# Editing an antibody Fv against a YlbF family regulator

Target, a YlbF family regulator from Chloroflexota (possibly a single domain): MNDQVNEDIEIASSSIVKQSARDFAAAIAETPQFKAFEQAAYAFRNDQAAQQAMQALQQKQQSLRPLMQLNALNNIQREELLELQSAFTSQPVVQEYFSAQVELTTLCQALGDELSGAIGLNYAAACVASCCG

Starting antibody Fv: VH: QVHLVQSGAEVKEPGSSVTVSCKASGGTLHHLYISWVRQAPGQGLEWMGGIRLRHGKTTSAQRFQGRVTFTADESTTTVYMDLSSLRSDDTAVYYCARLSFVLFLSSSSTVLQIIDSWGQGTLVTVSS VL: EIVMTQSPATLSLSSGERATLSCRASRSVSDAVAWYQQKPGQAPRLLIYDELLSRTGFSARFAGSGSGTEFTLTISSLQSEDSAIYYCQQLGFFYTLTFGQGTKVEIK

Here is the predicted structure of the unmutated complex.
């Protein structure tokens, strides 16, 4: 099949491939996952409490990084990191941002898997009719 | 702090269906992901599937596909698990559980999902 | 398709002793597992999920460690309220959950 159908392979049709890539990107931008991610990222970036909590956690992580690499934190330092993480991750805009990020990543992984399947030699089975997707 | 309250215990006949509800309150409810986990007497925890409260997206463990349905009512922050064609080996305590995101600080602040809240459990007994 | 295997099935120790519970993944998915405690007649509850934050969260006596496919939970000084079943769960980005079969900890 592969060799019999390549008599006019579009190796020289890079413009068609480039246009398809632009169309694909435009379609991704219209997905609920991408729109939710943009909205959540905007809300997160503009939430003062969430940004202050993130900075506090990051500053503490940086100051403790040598001890963290040696697994040498004391209990007070561990409690402080847990409290800073909790103060950060408990913010509603942070949870929404993480959720939107995971949903978009999951979509991108599914699209990557679909492309790998379509490029692979096993397309002909239509991915077992159960999928059509 | 999110709190999950489940419906009461049920006794069912083989071949019938059961609906277990899980009402969420308190804490952050925006991207509420509810997993369902059951535990047969003397056995471990078995994941059944889950639902995102918003938008109603569901995932079911393959073992339960065709028998389990998850639904949600956003206005009451309640999710439902319907299990059909009950058998005696479906006798178990059914838990709803909230997935939440945390940072794994051992690496570059990787975002991971954990279960941070469990409902009290609903005993479903399938008698013959 | 991940199988989480815990050992031992039952661990019987005296109060004050150090308990070590093992959890092995059939393949490496992440370097983190979560540990849950379940007392009789109760729902499980989260204990710990990050090695760097060991001895924090719900109890200072609990420490998690490990990476790859081998993970441990250590209880530094066993007390009567620690009598429970402990489950490990692999962490990742996916919405599916896999639990170990549990280790029962008993106080002699």
């Amino acid at each position: 099949m592969n060799d019999q159908v390549n008599e006019d392979i579009e190796i020289a049709s890079s413009s068609i491939v480039k246009q398809s890539a632009r169309d694909f990107a435009a379609a991704i931008a219209e997905t609920p996952q991408f729109k939710a991610f943009e909205q959540a990222a905007y809300a997160f970036r503009n939430d003062q409490a969430a940004q202050q909590a993130m900075q506090a956690l990051q500053q503490k992580q940086q100051s403790l990084r040598p001890l963290m690499q040696l697994n040498a934190l004391n209990n007070i330092q561990r409690e402080e990191l847990l409290e800073l993480q909790s103060a950060f991750t408990s913010q509603p805009v942070v949870q929404e941002y993480f959720s939107a990020q995971v949903e978009l990543t999951t979509l991108c992984q599914a699209l990557g898997d679909e492309l790998s399947g379509a490029i692979g030699l096993n397309y002909a089975a239509a991915c077992v009719a159960s999928c059509c997707g | 702090q999110v709190h999950l309250v489940q419906s009461g215990a049920e006794v069912k006949e083989p071949g019938s269906s059961v609906t277990v509800s899980c009402k969420a309150s308190g804490g952050t409810l925006h991207h509420l992901y509810i997993s369902w986990v059951r535990q047969a007497p003397g056995q471990g925890l078995e994941w059944m599937g889950g639902i995102r409260l918003r938008h109603g997206k569901t995932t079911s463990a393959q073992r339960f596909q065709g028998r389990v349905t998850f639904t949600a009512d956003e206005s009451t922050t309640t999710v439902y698990m319907d299990l059909s064609s009950l058998r005696s080996d479906d006798t178990a305590v059914y838990y709803c559980a909230r997935l939440s995101f945390v940072l794994f600080l051992s690496s570059s602040s990787t975002v991971l999902q954990i279960i941070d809240s469990w409902g009290q459990g609903t005993l479903v007994t399938v008698s013959s | 398709e991940i199988v989480m295997t815990q050992s031992p099935a039952t661990l019987s120790l005296s109060s004050g002793e150090r308990a070590t519970l093992s959890c092995r993944a059939s393949r490496s998915v992440s370097d983190a597992v979560a540990w849950y405690q379940q007392k009789p007649g109760q729902a499980p509850r989260l204990l710990i999920y990050d090695e760097l934050l060991s001895r924090t969260g719900f109890s200072a006596r609990f420490a998690g460690s490990g990476s790859g496919t081998e993970f441990t939970l250590t209880i530094s000084s066993l007390q009567s309220e620690d009598s429970a079943i402990y489950y490990c769960q692999q962490l990742g980005f996916f919405y599916t959950l896999t639990f170990g079969q549990g280790t029962k900890v008993e106080i002699k």

The site is mostly helical. Heavy-chain CDR-H3 lies against target Q61, Q85, F88, F98 and V102, while CDR-H2 arginines form salt bridges with target E96 and E103. Light-chain CDR-L2 meets target M68, R78, L81 and L82, and CDR-L3 reaches target V102 and E103.

All structures and binding outcomes here are computed, and none comes from an experiment. Residues are numbered sequentially along each chain, not by an antibody scheme. Each round edits the baseline, meaning the best design so far.

## 1. Heavy-chain F101P and light-chain L52S

The variant's predicted grip on the target is looser than before, and the baseline stands. Heavy-chain F101 normally rests against target Q95, F98, S99 and V102, and light-chain L52 against target M68. The variant cannot be placed reliably, so its contacts are unknown. Both edits remove hydrophobic bulk and proline also restricts the backbone, so either could be responsible.

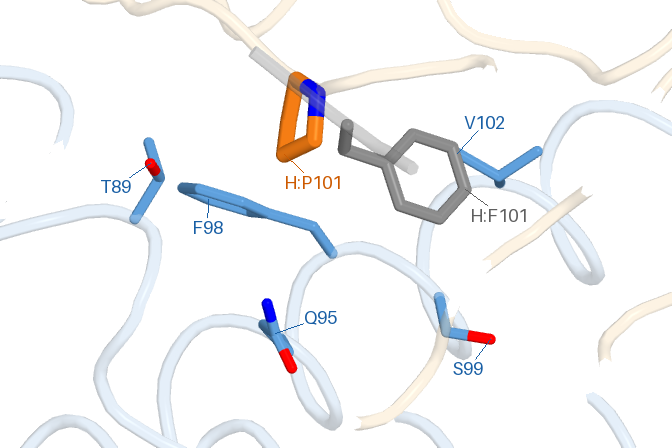
Heavy-chain F101P near target Q95, F98, S99 and V102, with the old side chain gray, the new one orange and target residues blue. Dashes in these pictures mark polar contacts in a single prediction; the discussion ignores those that don't recur across predictions.

## 2. Heavy-chain L105E and light-chain F94M

Applied to the baseline, these edits are predicted to disfavor binding, and neither is kept. In the baseline, heavy-chain L105 touches target Q61, and light-chain F94 only grazes target Q109. The variant's position is again uncertain. A charge in place of the leucine may be costly, but the methionine's effect cannot be separated from it.

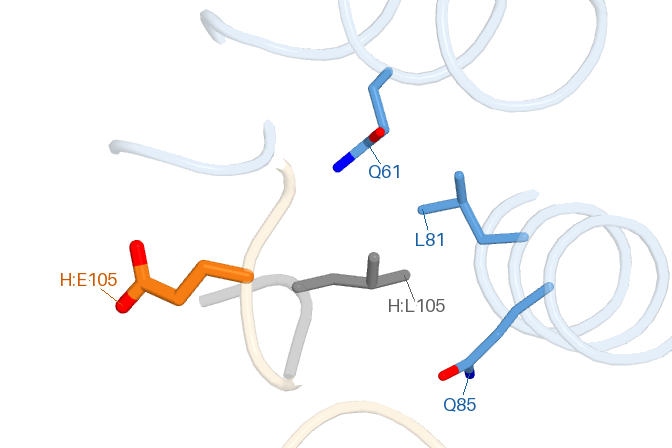
Heavy-chain L105E near target Q61, L81 and Q85, with the variant laid onto the earlier design's pose.

## 3. Heavy-chain H31Y and light-chain F94T

The sequence containing these edits is predicted to bind more tightly and becomes the baseline. Heavy-chain Y31 gives up the histidine's hydrogen bond to target E96 but spreads its larger ring across target P92, Q95 and E96. Light-chain T94 settles against target T105, T106 and Q109 and hydrogen-bonds to Q109. A small hydroxyl-bearing side chain plausibly suits this polar patch better than phenylalanine, though either edit may supply the gain.

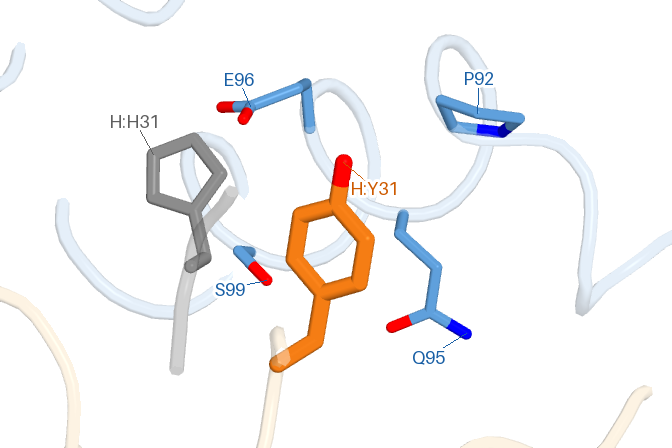
Heavy-chain H31Y near target P92, Q95, E96 and S99.

## 4. Heavy-chain Y31F and light-chain L53V

By the model's reckoning, this variant is about as good a binder as the baseline, which is retained. Heavy-chain F31 covers target P92, Q95 and E96 just as tyrosine does, suggesting that the ring matters more than its hydroxyl. Light-chain V53 sits against target L82, where the leucine makes only marginal contact, with no evident net benefit.

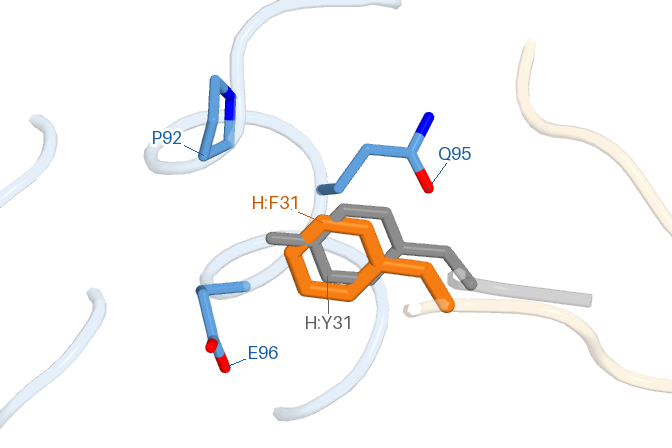
Heavy-chain Y31F near target P92, Q95 and E96.

## 5. Heavy-chain S108P and light-chain F93L

The variant's modelled grip is tighter than before, and both edits are carried forward. Light-chain L93 trades the phenylalanine's backbone hydrogen bond to target T105 for packing against target Q101 and V102. Neither serine nor proline at heavy-chain 108 holds a stable contact, so any contribution may come from stiffening CDR-H3. Elsewhere, light-chain E51 gains a hydrogen bond to target N71, and light-chain Y49 loses its bond to target Q85. Neither edit can be credited alone.

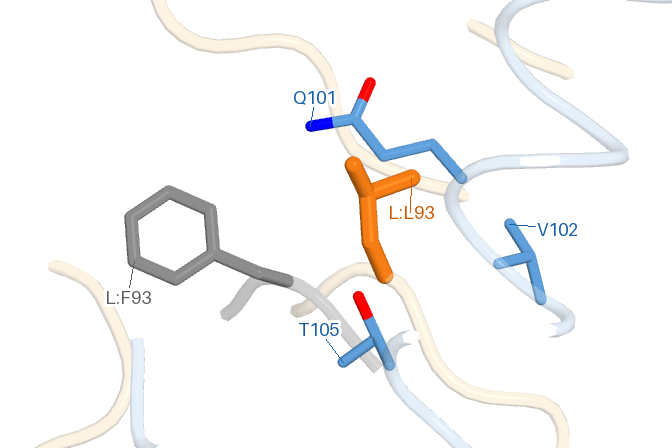
Light-chain F93L near target Q101, V102 and T105.

## 6. Light-chain Y49N and T94I

These edits are predicted to disfavor binding strongly and are discarded. Light-chain I94 touches target T105 but has no hydroxyl to preserve the threonine's hydrogen bonds to target T106 and Q109. Light-chain framework residue Y49 skims target L82 and Q85, whereas asparagine makes no lasting contact. The lost hydrogen bonds offer one explanation, and the tyrosine may also support the neighboring loops.

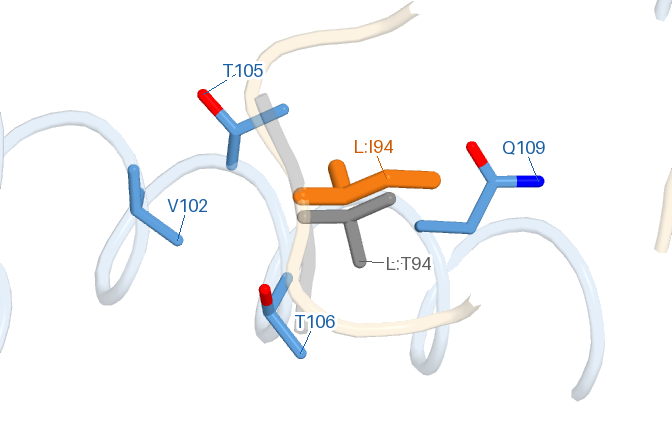
Light-chain T94I near target V102, T105, T106 and Q109.

## 7. Heavy-chain V111N and Q113D

This sequence is expected to bind far more loosely, so the baseline is unchanged. Heavy-chain V111 ordinarily leans on target F98, with heavy-chain Q113 just reaching target V102. No dependable structure of the complex emerges for the variant. An amide and a carboxylate beside these nonpolar residues would probably shed water without finding good partners.

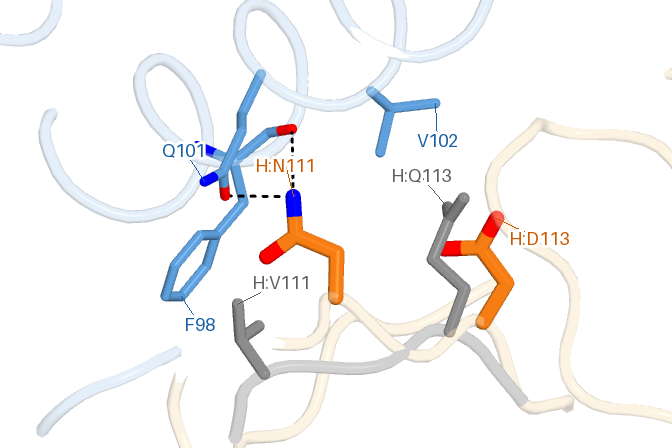
Heavy-chain V111N and Q113D near target F98, Q101 and V102.

## 8. Heavy-chain R52E and light-chain R55G

The model rates this variant about level with the baseline, and it is not adopted. Heavy-chain R52, which now forms a salt bridge with target E96 and a hydrogen bond with target S99, loses both as glutamate. Light-chain R55 has no persistent contact, and glycine only brushes target R78. The contacts do not explain why the charge reversal is tolerated. The salt bridge may be worth little, or the glycine may compensate.

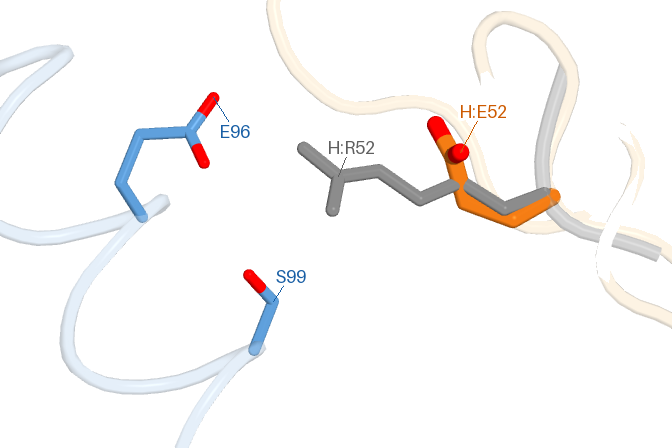
Heavy-chain R52E near target E96 and S99.

## 9. Heavy-chain V111P and light-chain L52F

The predicted hold on the target is looser than before, and the edits are dropped. Heavy-chain P111 keeps the valine's contact with target F98 and adds target Q101. Light-chain F52 leaves the leucine's place against target M68 and N71 and makes only glancing contact with target R78. The light-chain E51 hydrogen bond to target N71 also disappears. The ring may fit poorly here, although proline could equally distort CDR-H3.

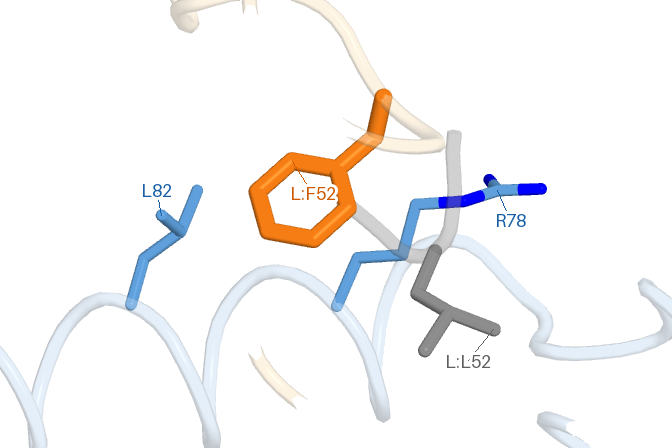
Light-chain L52F near target R78 and L82, with the old binder laid onto the new pose.

## 10. Heavy-chain R52K and L103D

Applied to the baseline, this pair strongly disfavors predicted binding and is not kept. Heavy-chain K52 retains the hydrogen bond to target S99 and moves its salt bridge from target E96 to E103. Heavy-chain D103 keeps the backbone hydrogen bond to target Q85 and touches target L57, but loses the leucine's packing against target Q85 and F88. Since round 8 tolerates a harsher change at heavy-chain 52, the aspartate in nonpolar surroundings is the likelier cause.

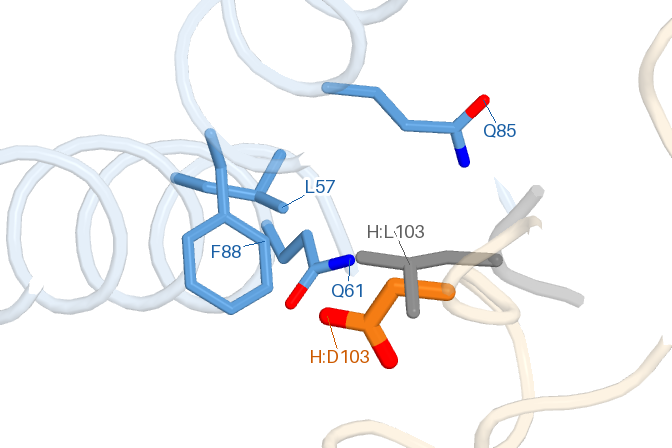
Heavy-chain L103D near target L57, Q61, Q85 and F88.

## 11. Heavy-chain S109E and light-chain R27I

The sequence containing these edits is predicted to bind with roughly unchanged tightness, so the baseline stays. Heavy-chain E109 loses the serine's hydrogen bond to target Q61. Light-chain I27 keeps the arginine's contact with target A124 but not A125. New packing, including heavy-chain L103 against target F98, may offset these losses, or the lost contacts may contribute little.

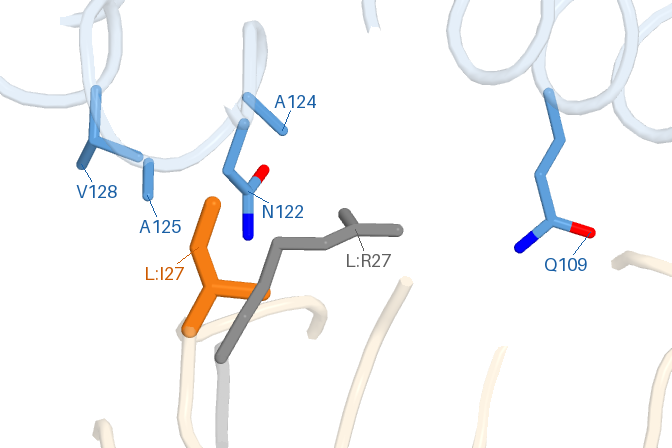
Light-chain R27I near target Q109, A124 and A125.

## 12. Heavy-chain L105N and S106F

By the model's reckoning, this variant is a stronger binder, and it becomes the baseline. Heavy-chain F106 lies against target L81, L82 and Q85, where serine has no regular contact. Heavy-chain N105 gives up the leucine's contact with target L81 and forms a backbone hydrogen bond to target Q61. Heavy-chain L103 also extends to target T89 and F98, and heavy-chain P108 to target M54. Covering the leucine pair with a ring plausibly helps, but the edits are tested only together.

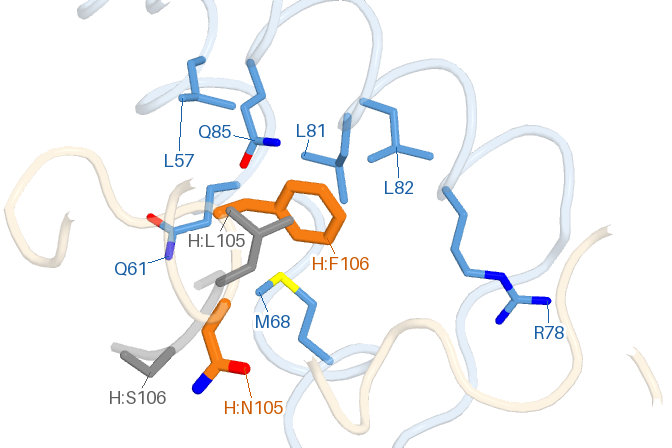
Heavy-chain S106F and L105N near target Q61, L81, L82 and Q85, with the old binder laid onto the new pose.

## 13. Heavy-chain L103D and light-chain L93I

The variant's computed grip is far looser than before, and the baseline is retained. Heavy-chain L103 nestles among target Q85, F88, T89 and F98 with a backbone hydrogen bond to Q85, whereas aspartate only skims target L57, Q85 and F88. Light-chain I93 shifts from target Q101 and V102 to T105. L103D now accompanies a large predicted loss with different partner edits, which suggests that this aromatic patch accommodates a carboxylate poorly.

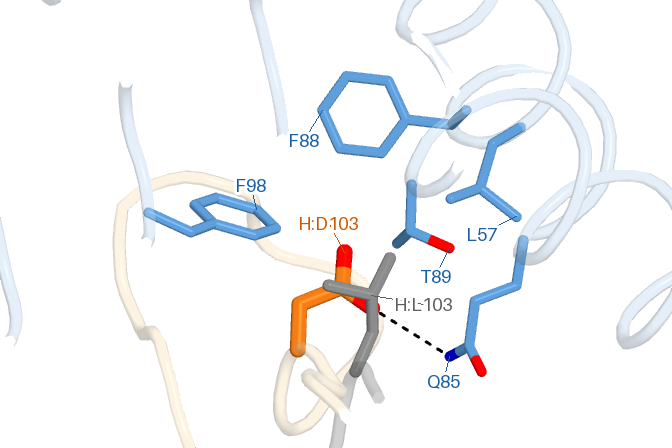
Heavy-chain L103D near target Q85, F88, T89 and F98.

## 14. Heavy-chain F101R and Q113L

These edits are predicted to disfavor binding and are not carried forward. Heavy-chain R101 touches target F98 and S99 but loses the phenylalanine's contacts with target Q95 and V102. Heavy-chain L113 meets target V102 as glutamine does, while heavy-chain L103 loses its backbone hydrogen bond to target Q85. Together with round 1, this suggests a preference for a nonpolar ring at heavy-chain 101, although neither round isolates the position.

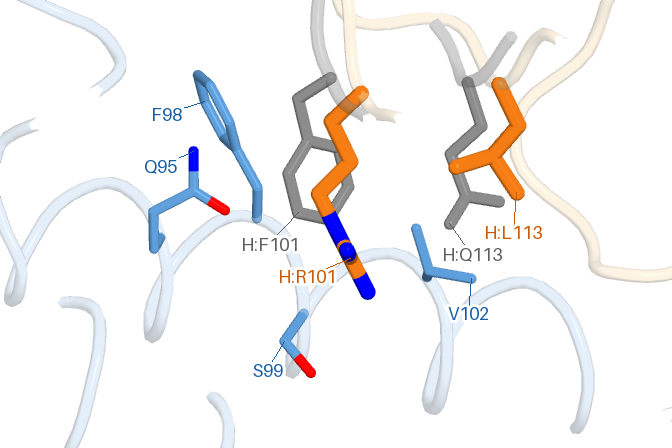
Heavy-chain F101R and Q113L near target Q95, F98, S99 and V102.

## The resulting design

The best design is that of round 12, carrying heavy-chain H31Y, L105N, S106F and S108P with light-chain F93L and F94T. It is predicted to bind far better than the starting Fv, and its interface is modelled with confidence.

Final sequence: VH: QVHLVQSGAEVKEPGSSVTVSCKASGGTLHYLYISWVRQAPGQGLEWMGGIRLRHGKTTSAQRFQGRVTFTADESTTTVYMDLSSLRSDDTAVYYCARLSFVLFNFSPSTVLQIIDSWGQGTLVTVSS VL: EIVMTQSPATLSLSSGERATLSCRASRSVSDAVAWYQQKPGQAPRLLIYDELLSRTGFSARFAGSGSGTEFTLTISSLQSEDSAIYYCQQLGLTYTLTFGQGTKVEIK

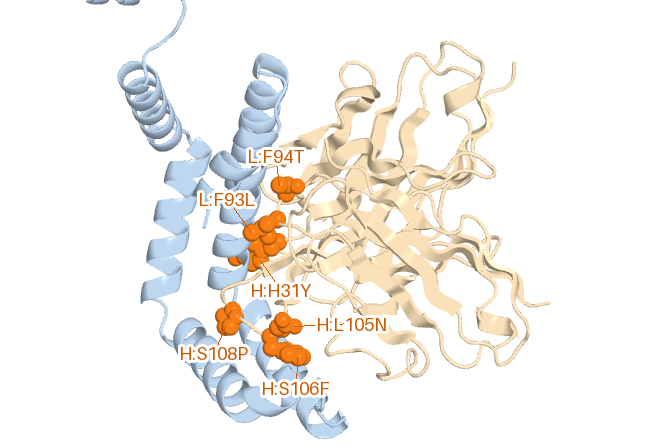
The whole final complex, with the target pale blue, the binder pale orange and side chains that differ from the start shown as orange spheres.

## What the predictions favor

Because every round pairs edits, preferences at single positions remain inferences. The predictions favor a largely nonpolar CDR-H3 face, with heavy-chain F101, L103 and V111 gathered around target F88, F98 and V102, and heavy-chain F106 covering target L81 and L82. Heavy-chain N105 adds a backbone hydrogen bond to target Q61, and heavy-chain P108 ultimately rests against target M54, L57, Q58 and F88.

Around this core, they favor tyrosine or phenylalanine at heavy-chain 31 over target P92, Q95 and E96. They also favor leucine at light-chain 52 beside target M68, leucine at light-chain 93 beside target V102, and a small polar threonine at light-chain 94 beside target T105, T106 and Q109. Heavy-chain 52 and 109 and light-chain 27, 53 and 55 appear more tolerant.

The clearest edit to avoid is aspartate at heavy-chain 103. The predictions also weigh against proline or arginine at heavy-chain 101, polar or acidic replacements at heavy-chain 111 and 113 together, and the joint loss of light-chain Y49 and T94.